Scientist: The target is 50S ribosomal protein L29 from Acetobacterium.

Target sequence: MNELSKLNDVELKNKLASLKEDLEDVENERSFIFKQSGMHVSSGKIVAQMEEFDAEIKKLNKSITECDEEINGRNR

Starting minibinder sequence: PSEEEMKAAGFELLFSISLQGFAAIDRPGEPESRAFLAASVEVSEAAIAFIERNAPENPDLRETAEILRKIAARHRKLLQ

Colleague: Every structure here, and every gain, loss or lack of change, is computed rather than measured.

Scientist: The first variant makes F11Y and L19F in the binder's first helix. F11 rests against target I33 and Q36, and L19 against target Q49. What happens?

Colleague: Predicted binding is reduced, and no reliable pose emerges. The added hydroxyl or the bulkier ring may fit poorly, but the two effects cannot be separated.

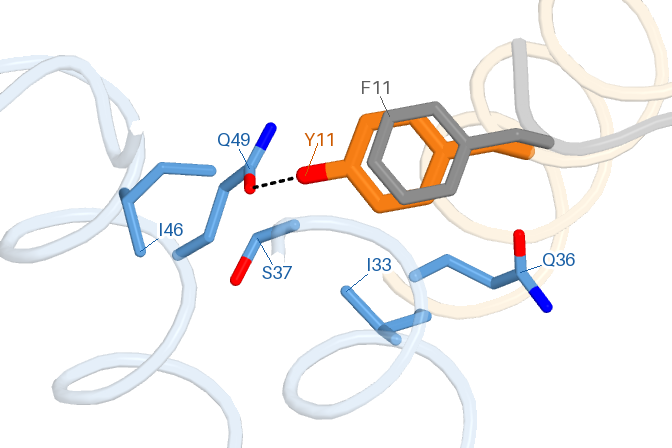
F11Y, with the old side chain gray, the new one orange, and target residues including I33 and Q36 blue. Each close-up shows one of several predicted models, with close polar atoms joined by dashes; a bond that most other predictions lack is treated as absent in the text.

Scientist: Back on the starting design, what about I25V? Binder I25 only grazes target E56.

Colleague: Predicted binding is essentially unchanged, so I25 stays. Valine grazes E56 too, suggesting that the missing carbon contributes little.

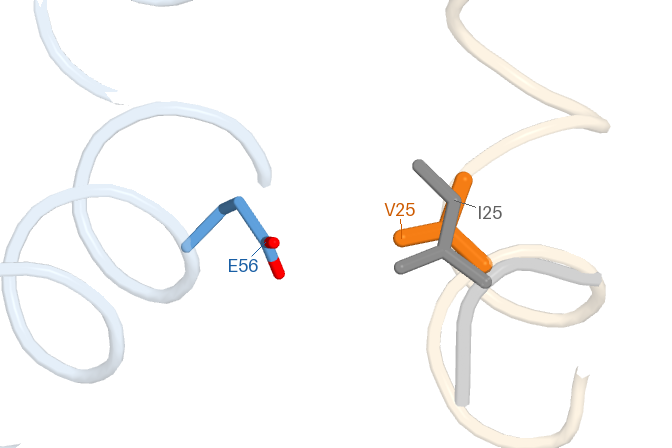
I25V beside target E56.

Scientist: Next come F15D and K70H. Binder F15 lies against target K45, I46 and Q49, while K70, on helix 3, meets target D25.

Colleague: The modelled interface deteriorates sharply, leaving no dependable placement. Aspartate probably cannot replace a ring covering nonpolar atoms, and histidine gives up most of the positive charge beside an acid. Either could be responsible.

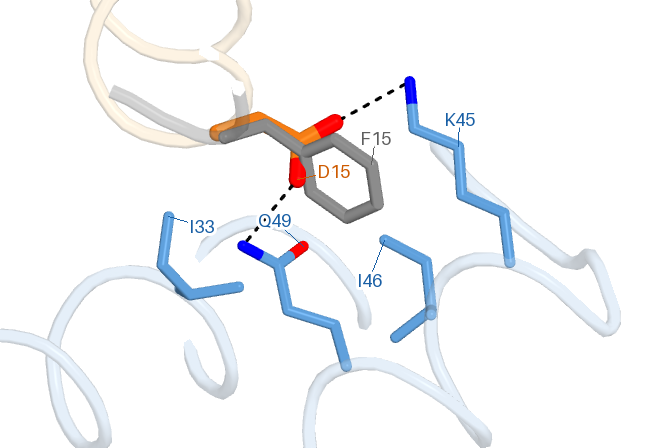
F15D among target I33, K45, I46 and Q49.

Scientist: And D26E with K70Y? Binder D26 forms a salt bridge with target K59 near the like-charged E56, and K70 touches target D25.

Colleague: This pair is predicted to impair binding severely, and its pose is uncertain. Tyrosine may suit the acidic surface poorly, or the longer glutamate may upset the balance between attraction and repulsion.

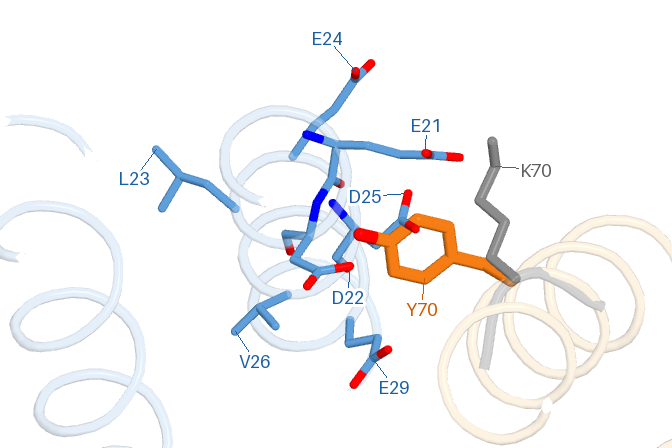
K70Y laid onto the earlier design's pose, near target E21, D22, D25 and E29.

Scientist: What does L14F do alone? Binder L14 sits against target F32.

Colleague: It reduces predicted binding. Two aromatic rings can pair well, but there may be too little room here; without a trustworthy pose, that remains an inference.

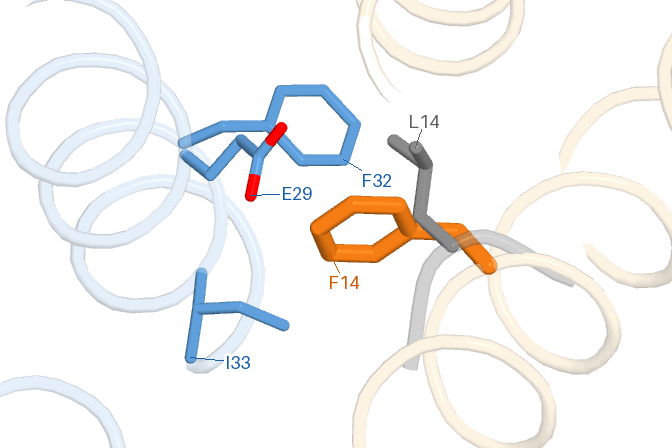
L14F near target E29, F32 and I33.

Scientist: Consider E12D with F22L, both in helix 1. E12 brushes target K45, and F22 covers target E52, F53 and E56.

Colleague: The modelled interface deteriorates, with no clear docking arrangement. Losing the ring beside target F53 is a plausible cause, although the shorter acid could contribute.

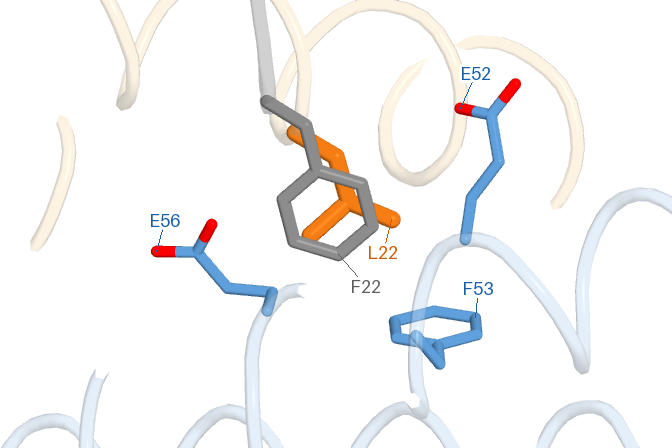
F22L facing target E52, F53 and E56.

Scientist: How about F11R and D60P? Binder F11 contacts target I33 and Q36, while D60, in helix 3, has no lasting target contact.

Colleague: Predicted binding falls, and the starting design remains the best so far. The pose is unresolved, but arginine might put charge on a nonpolar patch, and proline might disturb the helix.

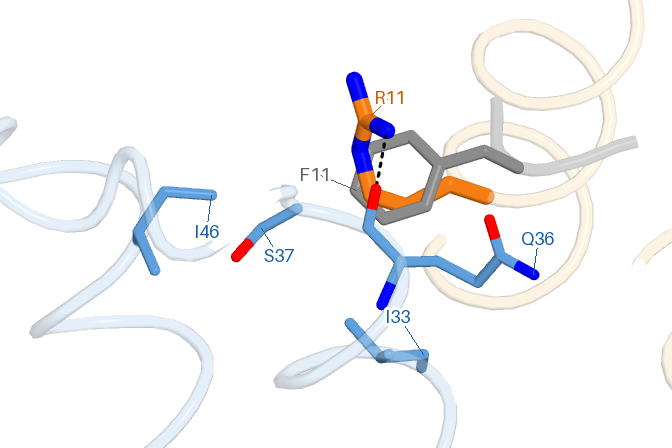
F11R near target I33, Q36, S37 and I46.

Scientist: Now L14I with T64M. Binder L14 leans on target F32, which T64 scarcely reaches from helix 3.

Colleague: Together they are predicted to improve binding, and both are carried forward. I14 and M64 each press against F32. Binder F11 also gains target V41, F15 gains target I33, and binder S18 hydrogen-bonds to target E29. Snugger packing around F32 may explain it, though neither edit is isolated.

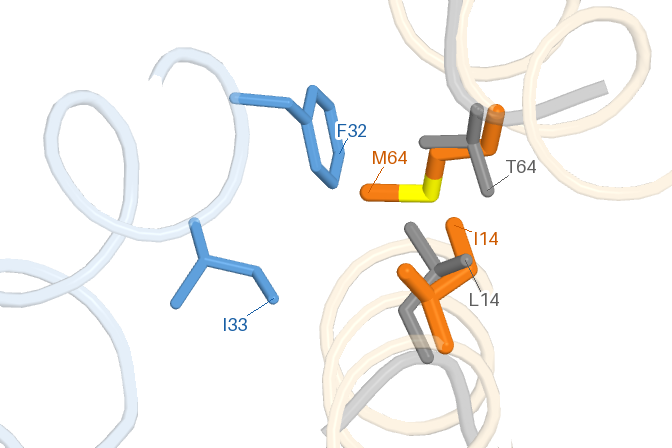
L14I and T64M beside target F32 and I33.

Scientist: On that design, what do F11T and I67H do? Binder F11 now touches target I33, Q36, H40 and V41, and I67 touches target F32.

Colleague: Predicted binding is greatly reduced, and the binder has no settled position. Both edits make hydrophobic side chains more polar, which probably weakens the packing around target F32 and I33.

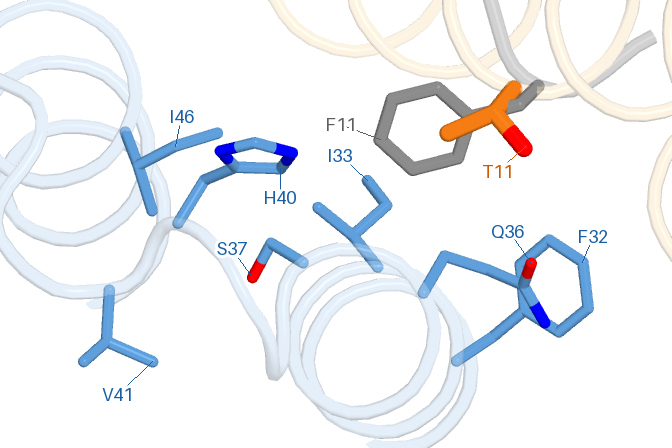
F11T among target I33, Q36, H40 and V41.

Scientist: Take D26Y with K77R. Binder D26 pairs with target K59 near E56; K77 hydrogen-bonds to target S18 and pairs with target D22.

Colleague: The modelled interface deteriorates badly, with no credible pose. Tyrosine removes a charge whereas arginine keeps one, so D26Y is the likelier cause on chemical grounds.

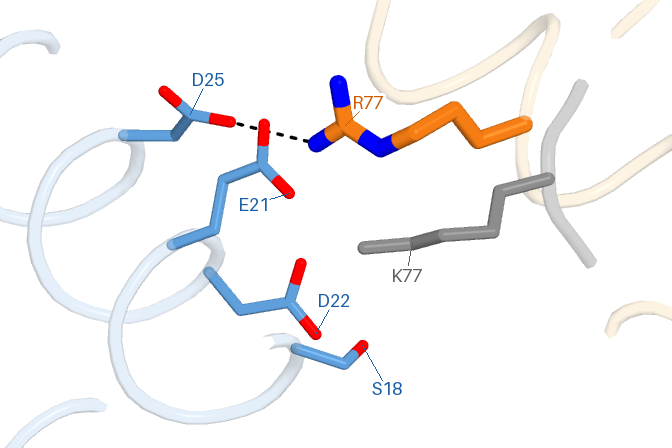
K77R near target S18, E21, D22 and D25.

Scientist: What about I14M and R74V? Binder I14 meets target F32, while R74 lies against target D22 and bridges to E29.

Colleague: They are predicted to impair binding heavily. The geometry is uncertain, but valine has neither arginine's reach nor its charge and likely leaves those acids without a partner. Methionine may add to the loss.

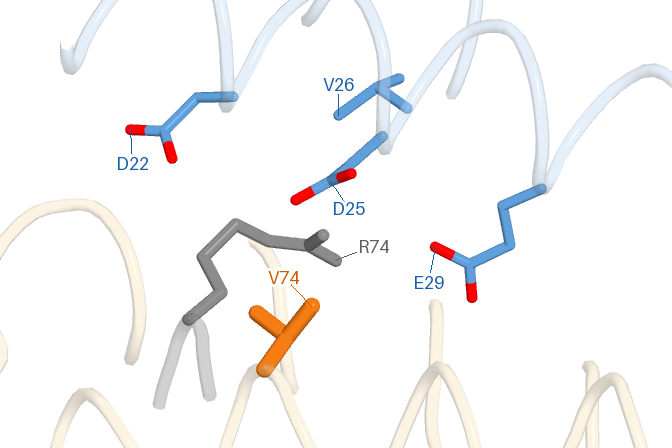
R74V facing target D22, D25, V26 and E29.

Scientist: And K77R by itself, replacing the lysine that contacts target S18 and D22?

Colleague: Predicted binding is about the same, so lysine stays. Arginine keeps the D22 salt bridge but loses the hydrogen bond, while binder L19 gains target E52. Charge seems sufficient here, which points further toward D26Y in the earlier pair.

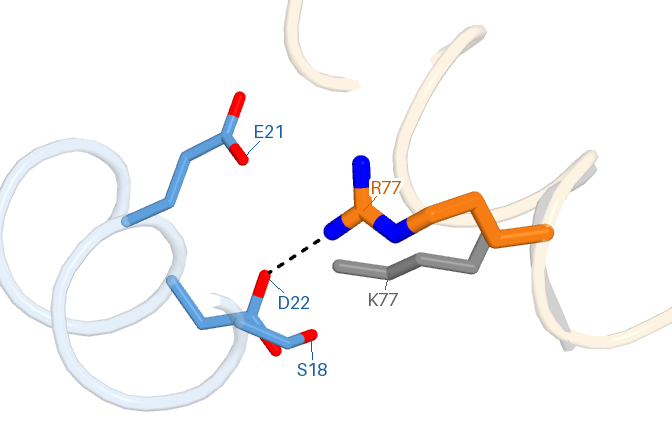
K77R beside target S18, E21 and D22.

Scientist: Binder I71, in helix 3, rests on target E29. How does I71Y fare?

Colleague: Predicted binding drops steeply. No convincing pose shows why, but the large ring may crowd target E29, which also partners binder S18 and R74.

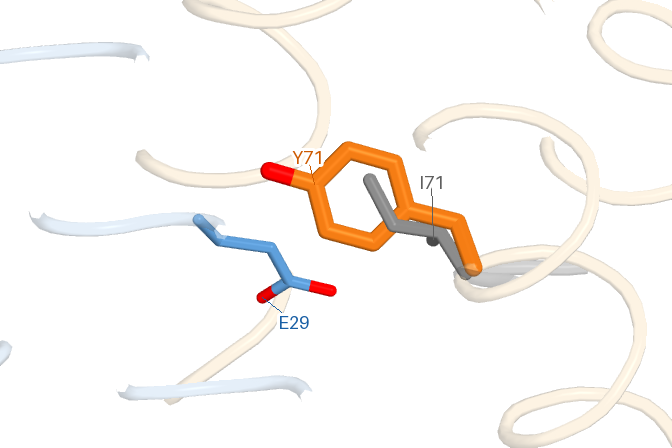
I71Y beside target E29.

Scientist: Binder A73, on the same helix, makes no steady contact with the target. What comes of A73R?

Colleague: Predicted binding is greatly improved, making this the best design so far. R73 lies along target E21 and forms salt bridges with E21 and D25, apparently reaching acids that alanine cannot. Other contacts shift: binder I67 gains target N28, and binder S18 trades packing with target F53 for a hydrogen bond to Q49.

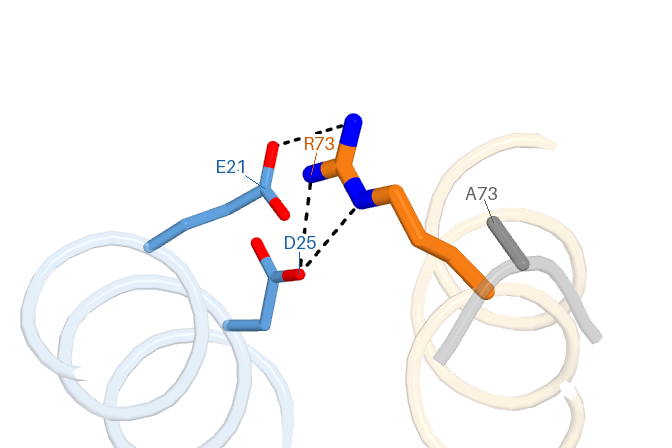
A73R with target E21 and D25.

Scientist: With R73 in place, consider L19Q and M64T. Binder L19 contacts target Q49, and M64 contacts target F32.

Colleague: The modelled interface improves, and both edits are kept. Q19 and T64 only skim those partners, so their own contacts do not explain it. Changes elsewhere might: binder K70 bridges to target D25, the F15 backbone and F22 engage target Q49, and D26 is no longer close to target E56, although binder S18 loses its Q49 bond. Methionine at 64 appears dispensable.

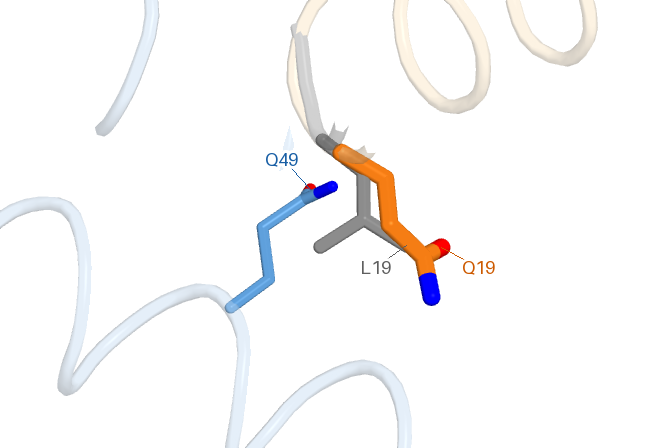
L19Q beside target Q49.

Scientist: Then S18R and E63I? Binder S18 hydrogen-bonds to target E29 and touches F53, while E63 touches target F32 and pairs with K35.

Colleague: Predicted binding is reduced. R18 bridges to target E29 and E56 and contacts I33 and F53, but binder R74 loses its own E29 bridge. I63 keeps target F32 and gives up K35. The new arginine may compete with R74, so added salt bridges need not bring a net gain.

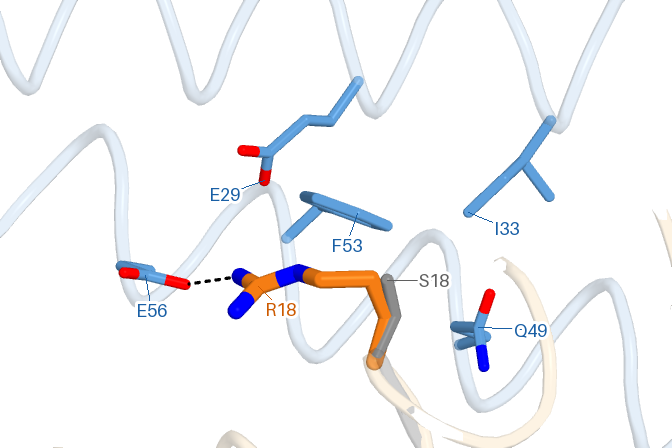
S18R among target E29, I33, F53 and E56.

Scientist: What of K70Q with K77R? Binder K70 pairs with target D25 and touches N28. K77 hydrogen-bonds to target S18, including its backbone, and pairs with E21 and D22.

Colleague: This variant is predicted to impair binding. Q70 touches target D25 without a salt bridge, and R77 keeps target S18 and D22 but loses E21 and the backbone bond. Binder R74 also loses its bridge to target E29 and gains one to D22. The lost charge at 70 is suspect, though K77R's neutral result comes from a different background.

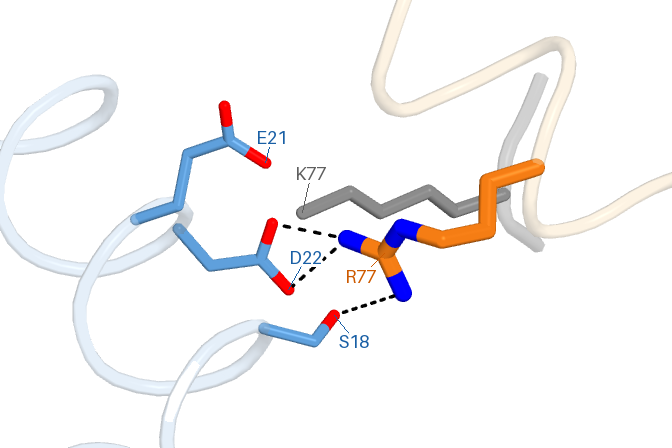
K77R with target S18, E21 and D22.

Scientist: How do F15N and R74N fare? Binder F15 covers target K45, I46 and Q49. R74 touches target D22 and V26 and bridges to E29 and E56.

Colleague: The modelled interface deteriorates drastically, and the binder cannot be placed reliably. Small, neutral asparagine probably replaces neither the broad ring nor the long cation, though their shares are unknown.

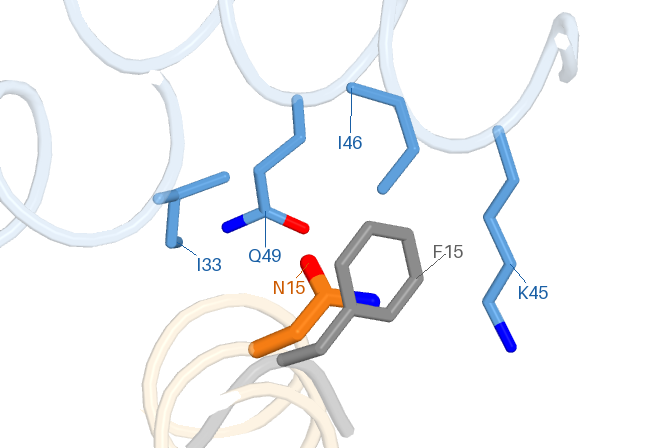
F15N near target I33, K45, I46 and Q49.

Scientist: And K70D with R73F? Binder K70 contacts target D25 and N28, and R73 pairs with target E21 and D25.

Colleague: Predicted binding is far lower, with no well-defined pose. Two positive charges vanish and a negative one arrives beside the target's acids, likely turning attraction into repulsion.

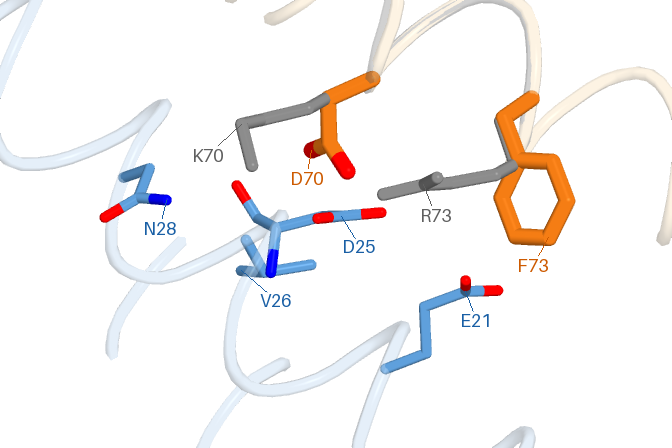
K70D and R73F laid onto the earlier design's pose, near target E21, D25, V26 and N28.

Scientist: Which design is best overall?

Colleague: The one carrying L14I, L19Q and A73R, with position 64 back at threonine. Its predicted binding is greatly improved over the start, and its interface is modelled with confidence.

Final sequence: PSEEEMKAAGFELIFSISQQGFAAIDRPGEPESRAFLAASVEVSEAAIAFIERNAPENPDLRETAEILRKIARRHRKLLQ

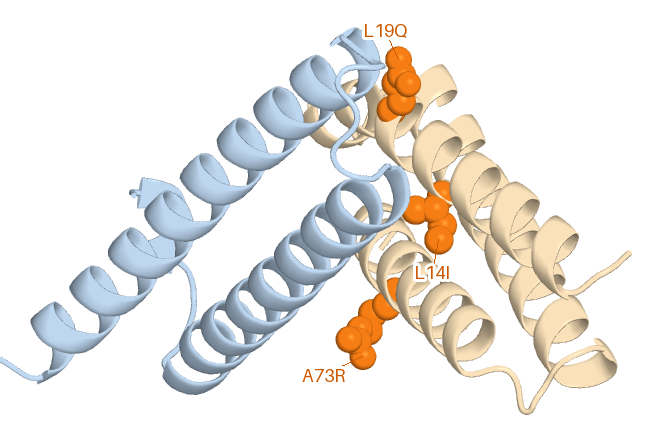
The final complex, with the target pale blue, the binder pale orange and side chains that differ from the start as orange spheres.

Scientist: So what does this target want from a binder?

Colleague: The predictions favor long, positive side chains on helix 3, where K70, R73, R74 and K77 face target E21, D22, D25 and E29. Arginine at 73 brings the clearest isolated gain.

They also favor hydrophobic packing: binder F11, F15 and F22 over target I33, I46 and F53, with I14 and I67 against target F32. Binder S18 and I71 meet target E29, while binder D26 and E63 pair with target K59 and K35.

They disfavor aromatic bulk at binder positions 14 and 71. With less certainty, since those edits come in pairs, they also disfavor replacing the interface phenylalanines, removing positive charge from helix 3, or adding a salt bridge at the expense of existing ones.